# A nanobody against 4a-hydroxytetrahydrobiopterin dehydratase

The surface this nanobody (VHH) covers on 4a-hydroxytetrahydrobiopterin dehydratase from Paracoccaceae is made mostly of loops, together with parts of a helix and some strands. All structures and binding outcomes here are computed predictions, not measurements.

Target: MTAVCLPCSEATPRLVPDDCRARMGGLHSDWVLDPAATCITRSFAFKGFAKPVQLANLCAWYAEKSGHHPDIAFGWGYARVTYTTHEIGGLSEVDFATAEGLDRLLA

Starting binder: QVQLQESGGGLVQAGGSLRLSCAASGNTSIIDSSGWYRQAPGKEREFVAGIKGGRTVYADSVKGRFTISRDNAKNTVYLQMNSLKPEDTAVYYCAAYSLQYVKIYWGQGTQVTVSS

Modelled complex:
Amino acid sequence: MTAVCLPCSEATPRLVPDDCRARMGGLHSDWVLDPAATCITRSFAFKGFAKPVQLANLCAWYAEKSGHHPDIAFGWGYARVTYTTHEIGGLSEVDFATAEGLDRLLA
Amino acid sequence: QVQLQESGGGLVQAGGSLRLSCAASGNTSIIDSSGWYRQAPGKEREFVAGIKGGRTVYADSVKGRFTISRDNAKNTVYLQMNSLKPEDTAVYYCAAYSLQYVKIYWGQGTQVTVSS
């Protein structure tokens, strides 16, 4: 279960890169932190188009429930989910908490 | 595919400066962000600096001394290292990230040695 978080704003605390790297250990191993510590992304491989669409719909449903929305991309054979806190141009606690919740949902 | 090649490392006395370069080749249009990492003997690879668009981020240990920059026309990322200390001694690795492929590309590394 994702903990209830305050809505993100310009005042949301930004995690420093070392904190972001440390928090990756609590996520599924497929999550990737970009070198500038601005986002985390998980990619999924599938056969065909139906499963990518199903995953995208699940992530959209979860985003509405949790109150924190990723960027979702998908196509034939893949889906991609990216968390970032747009208001600060980087990563915050809610990005990691929400990603942990998604990992639990998909487990 | 993206290939990264670091250059500019070497031996320098404490207090000195070096400028590292990271030239990207191949399908460079997929690169969304870049960074520098370093690894000293017996230690884990650690973050040094990152750049995405015009935004830069630094490890606390190098803030104020190191500057990351990018020349888009040359597909090259730089790390200007000033006021070098013996604890900066490490192999420095360039990293590039593609969101499209969710992949980090690494260079081969360049040795920086700072003598006291």

Numbering runs sequentially along each chain and follows no antibody scheme. Every change is made to the binder, starting from the best design so far.

## CDR2 and CDR3 near the target's arginines

The first design is Val57Tyr + Gln100Asp. Val57 in CDR2 rests against target Pro17, and Gln100 in CDR3 has a backbone hydrogen bond to target Arg80. With both in place, the binder is predicted to outperform the starting design, and the pair is kept. Tyr57 lies against target Arg14, Ala36 and Thr38 and hydrogen-bonds to the Gly89 backbone, while Asp100 forms a salt bridge with target Arg80. Either change could account for the gain.

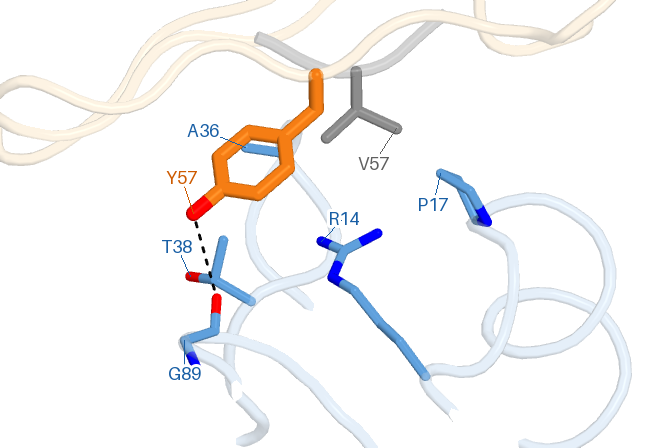
Val57Tyr, with the old side chain gray, the new one orange, and target Arg14, Pro17, Ala36, Thr38 and Gly89 blue. Dashes in these pictures mark polar contacts in a single prediction; the text counts only contacts that most of the models share.

## CDR1 opposite target Asp34

Ser33Ala removes the CDR1 hydroxyl from a residue that hydrogen-bonds to target Asp34. This variant is predicted to bind far worse and is dropped. It has no reliable bound pose, but the loss from so small a change suggests that the hydrogen bond matters.

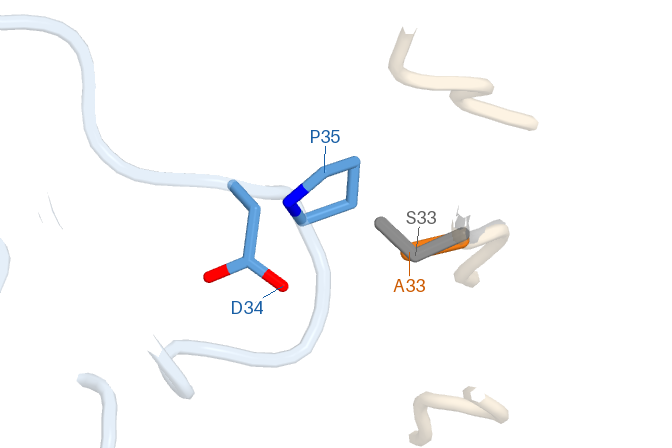
Ser33Ala beside target Asp34 and Pro35.

Ser33Tyr offers target Asp34 a hydroxyl on a large ring instead. If it were made, binding would probably be badly compromised, so serine stays. The binder's placement is uncertain; tyrosine likely holds its hydroxyl too far out to substitute.

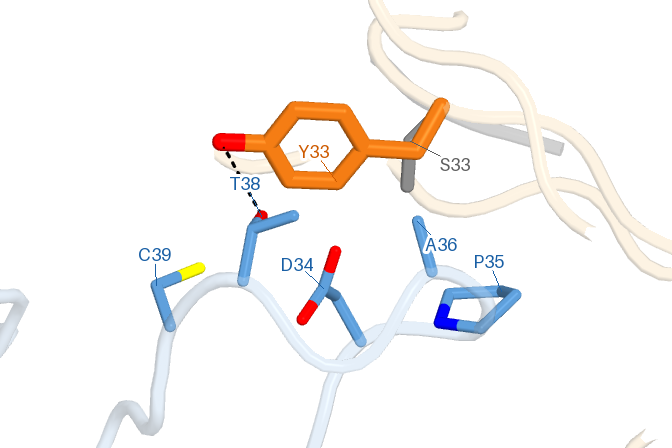
Ser33Tyr with target Asp34, Pro35, Ala36, Thr38 and Cys39.

## CDR3 across the target's loop and strands

Ala95Leu + Ile104Met alters two CDR3 residues, which touch target Pro35 and Val32 respectively. With these changes, affinity is expected to decrease sharply, and neither is kept. No dependable pose emerges. Leucine may crowd the proline, though the two effects cannot be separated.

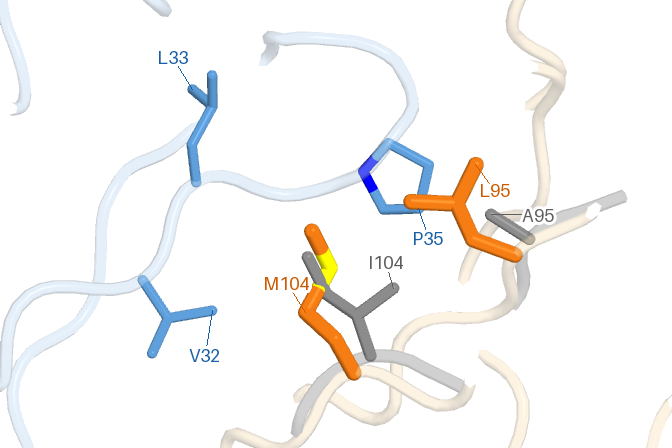
Ala95Leu + Ile104Met near target Val32, Leu33 and Pro35.

Asp100Tyr replaces the salt-bridge partner of target Arg80. With it in place, the modelled binder about matches the best design so far, which retains aspartate. Tyr100 makes a backbone hydrogen bond to the same arginine, so the charge pair seems dispensable.

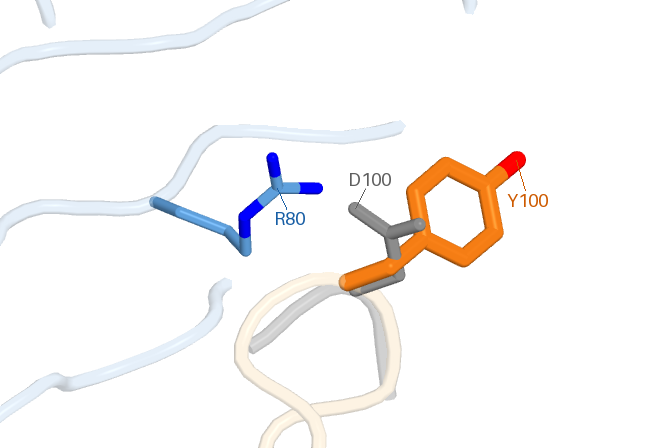
Asp100Tyr next to target Arg80.

Tyr97Leu + Asp100Val changes that aspartate along with Tyr97, which lies on target Val32, Asp34 and Pro35 and hydrogen-bonds to Thr41. The variant is predicted to bind far worse and is discarded. It cannot be placed with confidence. Since position 100 tolerates tyrosine, losing the ring at 97 is the likelier cause, but this design does not isolate it.

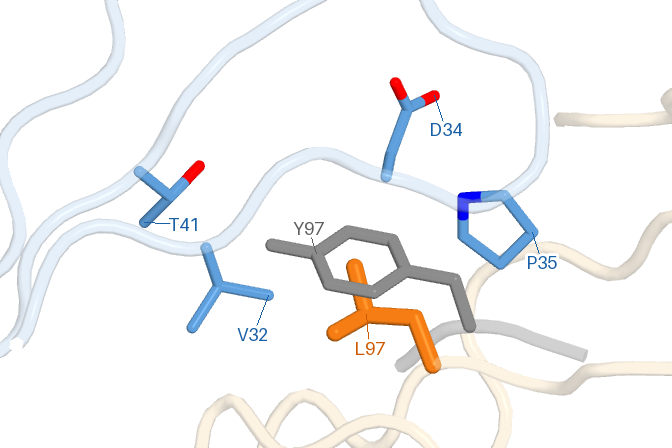
Tyr97Leu with target Val32, Asp34, Pro35 and Thr41.

Tyr97Arg puts a positive charge where the ring meets target Val32, Asp34 and Pro35. If it were made, binding would probably suffer greatly, so it is not adopted. The pose is unreliable. Even with an aspartate nearby, flexible arginine is presumably a poor cover for valine and proline.

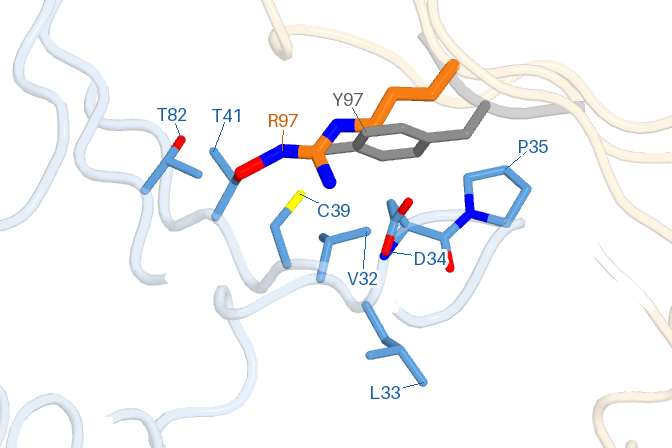
Tyr97Arg among target residues including Val32, Asp34, Pro35 and Thr41.

Tyr97Phe keeps the ring and removes the hydroxyl that bonds to target Thr41. Here affinity will probably increase, and the change is carried forward. Phe97 still covers target Val32, Asp34 and Pro35, and binder Leu99 gains packing against target Arg80. The ring appears to be what counts; the hydroxyl may not repay the cost of shedding its water.

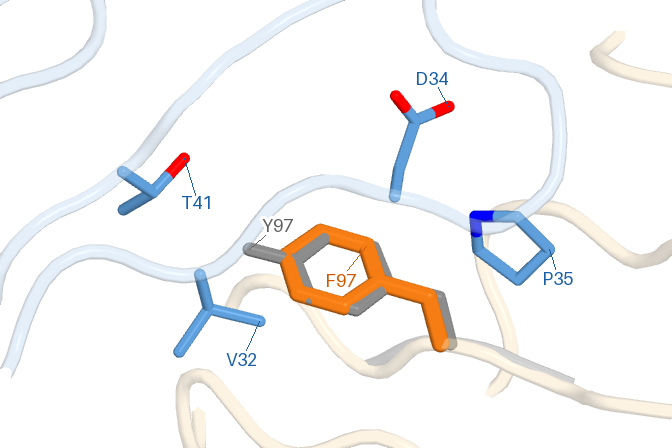
Tyr97Phe against target Val32, Asp34, Pro35 and Thr41.

Leu99Ile moves the branch point of a side chain resting on target Thr41 and Arg80. With it, the binder is predicted to underperform the best design so far, so leucine remains. Ile99 has only a backbone hydrogen bond to target Arg80, suggesting that branching near the backbone spoils the fit against the strands.

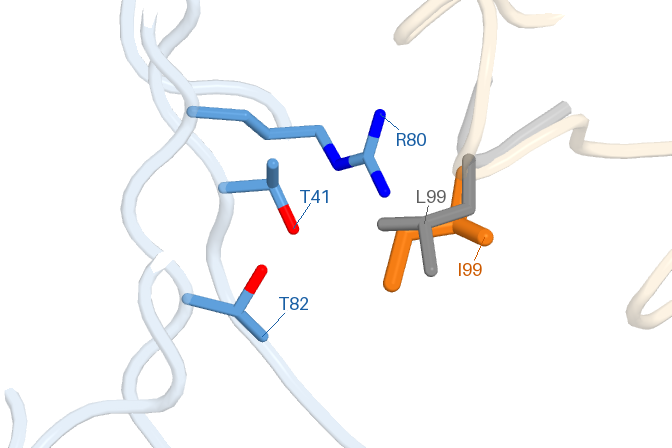
Leu99Ile near target Thr41, Arg80 and Thr82.

Val102Leu lengthens a residue nestled among target Val32, Thr41, Ser43 and Arg80. This variant binds far worse in the prediction and is set aside. There is no trustworthy pose to inspect, but the space may be too snug for an extra carbon.

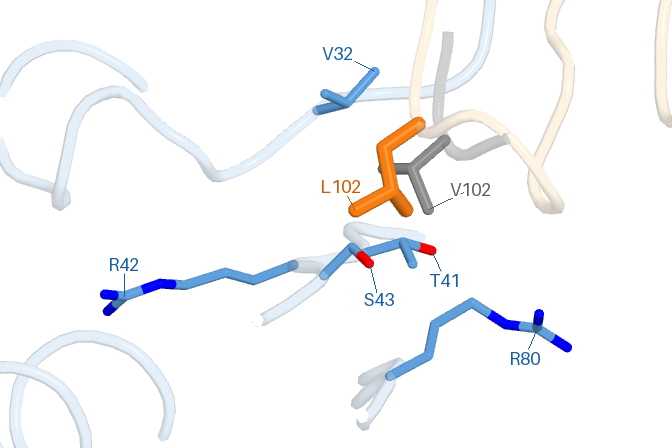
Val102Leu laid onto the earlier design's pose, with target Val32, Thr41, Arg42, Ser43 and Arg80.

Ile104Val trims a carbon from a residue touching target Val32. If it were made, binding would probably improve, and it joins the best design so far. Val104 contacts target Pro35 instead, so the shorter side chain may let CDR3 settle more comfortably against this loop.

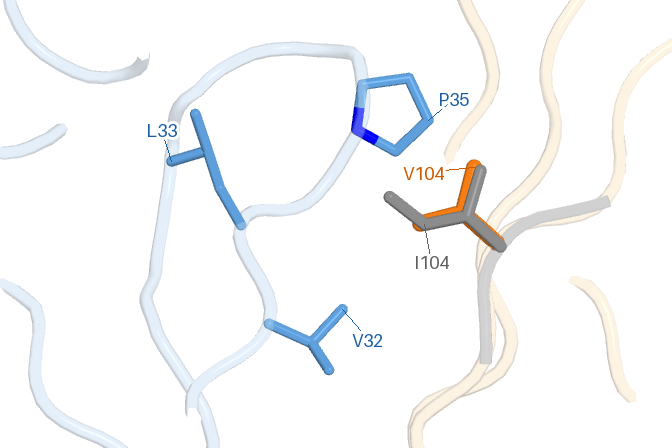
Ile104Val beside target Val32, Leu33 and Pro35.

## CDR2 beside target Arg14

Tyr57Ile replaces the ring that touches target Arg14, Ala36 and Thr38 and bonds to the Gly89 backbone. Affinity will probably stay about where it is, and tyrosine is retained. Ile57 sits against target Arg14 and Pro17, so a sizeable aliphatic group can apparently stand in for both ring and hydrogen bond.

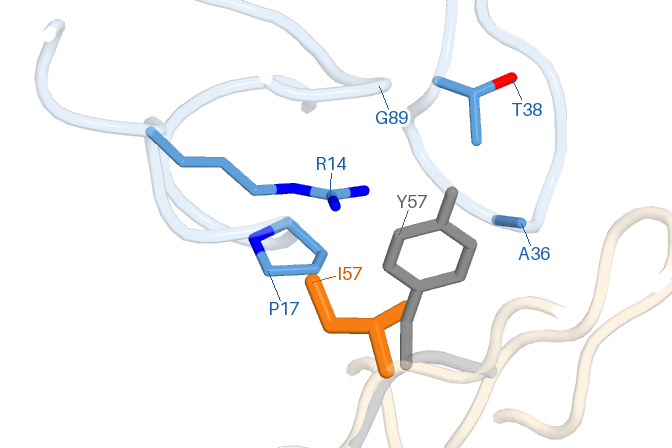
Tyr57Ile with target Arg14, Pro17, Ala36, Thr38 and Gly89.

## The CDRs along the strands and the target's Pro35 loop

Leu99Ile comes up again, now alongside Val104, with the leucine still lying on target Thr41 and Arg80. In this setting the binder is predicted to fall far short of the best design so far, and leucine stays. Ile99 holds no consistent contact, and binder Arg55 loses its hydrogen bond to the target's Ile88 backbone. A poor fit in CDR3 may therefore be felt as far away as CDR2.

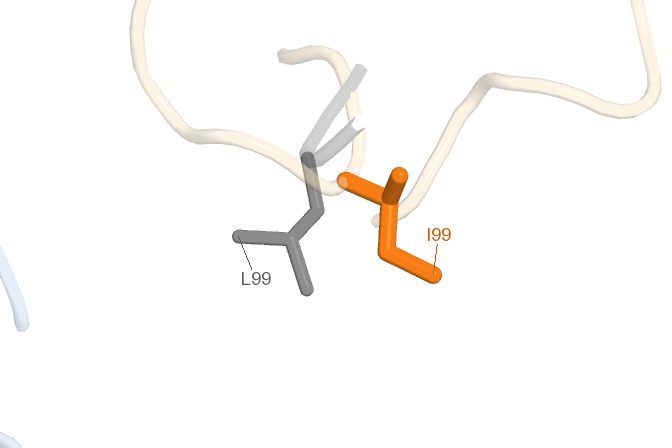
Leu99Ile, with the old binder laid onto the new pose and no target residue close enough to draw.

Ser33His + Val104Trp enlarges the partners of target Asp34 and Pro35. The variant is expected to bind far worse, and both changes are dropped. Its pose is unresolved, and either bulky ring could be obstructing the loop.

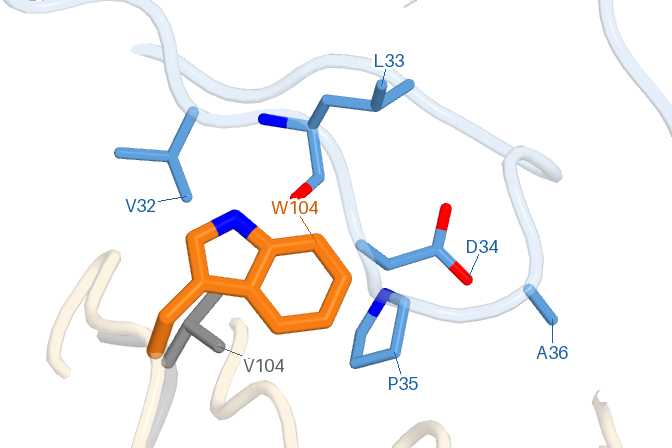
Val104Trp laid onto the earlier design's pose, with target Val32 through Ala36.

Leu99Lys brings a charge to the side chain against target Thr41 and Arg80. If it were made, binding would probably be severely compromised, so it is not kept. Lys99 finds no stable partner, perhaps because the arginine repels it, and the binder shifts. Binder Ser33 loses its bond to target Asp34. In the binder's framework, Tyr37 leaves target Pro35 to hydrogen-bond with the target's Leu33 backbone, while Phe47 picks up target Arg21 and Pro35.

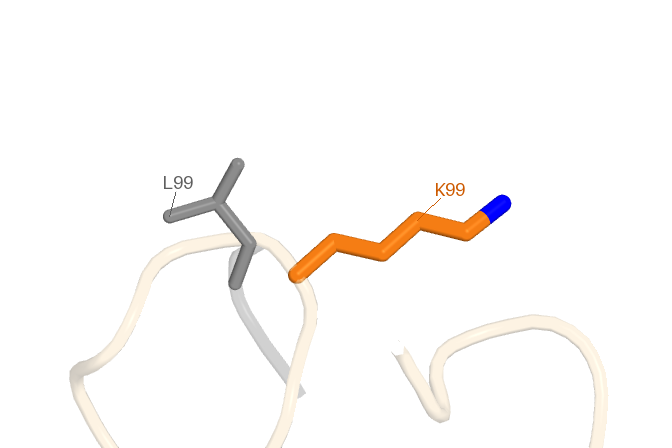
Leu99Lys, with the old binder laid onto the new pose and no target residue within drawing range.

Val102Glu places an acid where valine meets target Val32, Thr41, Ser43 and Arg80. Affinity will probably drop steeply, so valine stays. No convincing pose is found. Confining a longer, charged side chain likely costs more than the nearby arginine could return.

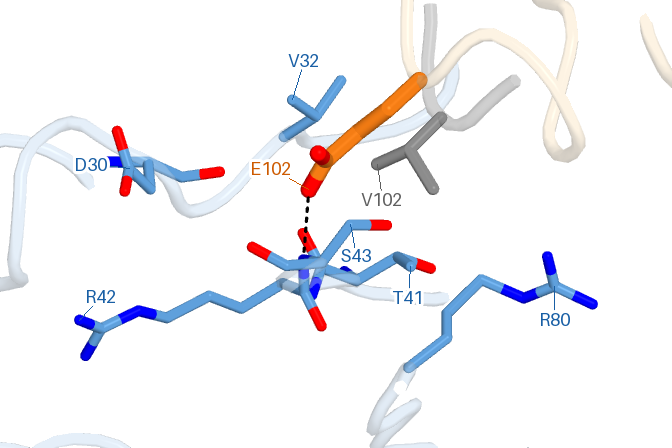
Val102Glu with target Asp30, Val32, Thr41, Arg42, Ser43 and Arg80.

Ser33Leu swaps the hydrogen-bond partner of target Asp34 for a hydrophobic residue. With it, the binder is predicted to trail the best design so far by a wide margin, and serine is retained. The pose is again uncertain, but leucine cannot supply that bond and probably adds unwelcome bulk.

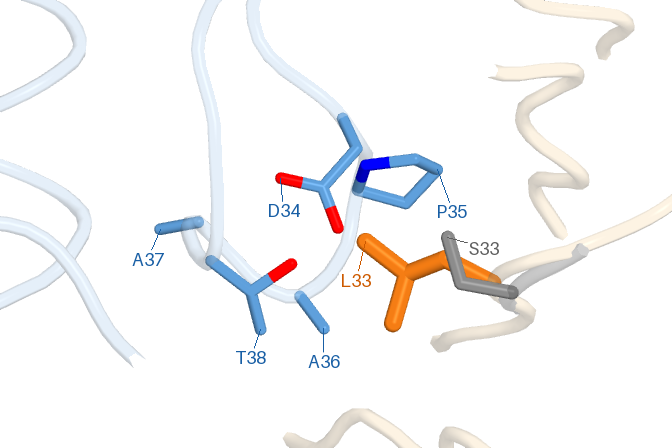
Ser33Leu laid onto the earlier design's pose, with target Asp34 through Thr38.

Tyr57Ala cuts the CDR2 side chain spanning target Arg14, Ala36, Thr38 and Gly89 to a methyl group. The variant is predicted to bind far worse, so tyrosine stays. Ala57 only grazes target Arg14. Given that isoleucine is tolerated, this position seems to need enough bulk to pack against that arginine.

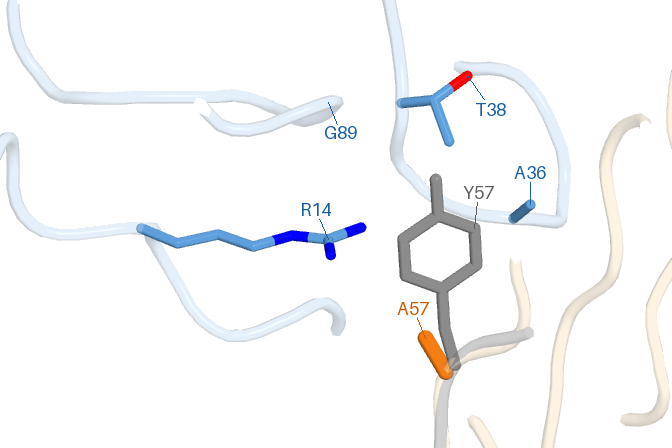
Tyr57Ala near target Arg14, Ala36, Thr38 and Gly89.

## The whole interface

The best design overall carries Val57Tyr + Tyr97Phe + Gln100Asp + Ile104Val. It is predicted to bind far better than the start, with a confidently modelled interface.

Final binder: QVQLQESGGGLVQAGGSLRLSCAASGNTSIIDSSGWYRQAPGKEREFVAGIKGGRTYYADSVKGRFTISRDNAKNTVYLQMNSLKPEDTAVYYCAAFSLDYVKVYWGQGTQVTVSS

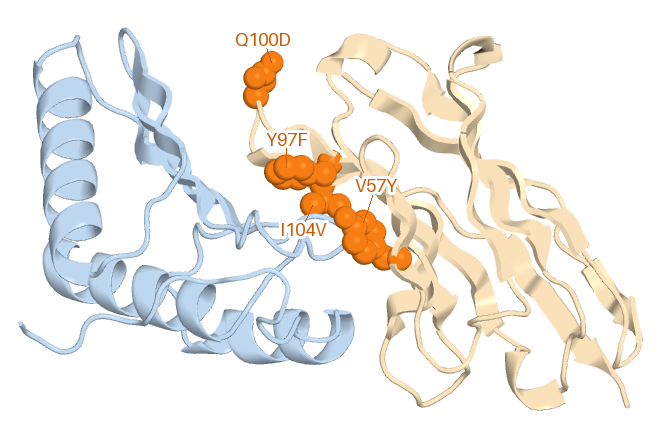
The final complex, with the target pale blue, the binder pale orange and the side chains that differ from the start as orange spheres.

The predictions favor a close, largely nonpolar CDR3 fit over target Val32, Pro35 and the adjoining strands. On the binder, that means an aromatic ring at 97, preferably phenylalanine, leucine at 99, and valine at 102 and 104. Ala95 also touches the proline, though it is never varied alone. Position 33 favors serine, apparently as a small hydrogen-bond donor to target Asp34.

There is more freedom at binder position 57, where tyrosine or isoleucine serves, and at 100, which accepts aspartate or tyrosine. Binder Tyr37, Phe47, Lys52 and Arg55 add contacts whose importance is untested.

The predictions argue against replacing Ser33, shrinking 57 to alanine, or putting charge at 97, 99 or 102. They also caution against assuming that similar hydrophobic residues are interchangeable, since even Leu99Ile and Val102Leu weaken modelled binding.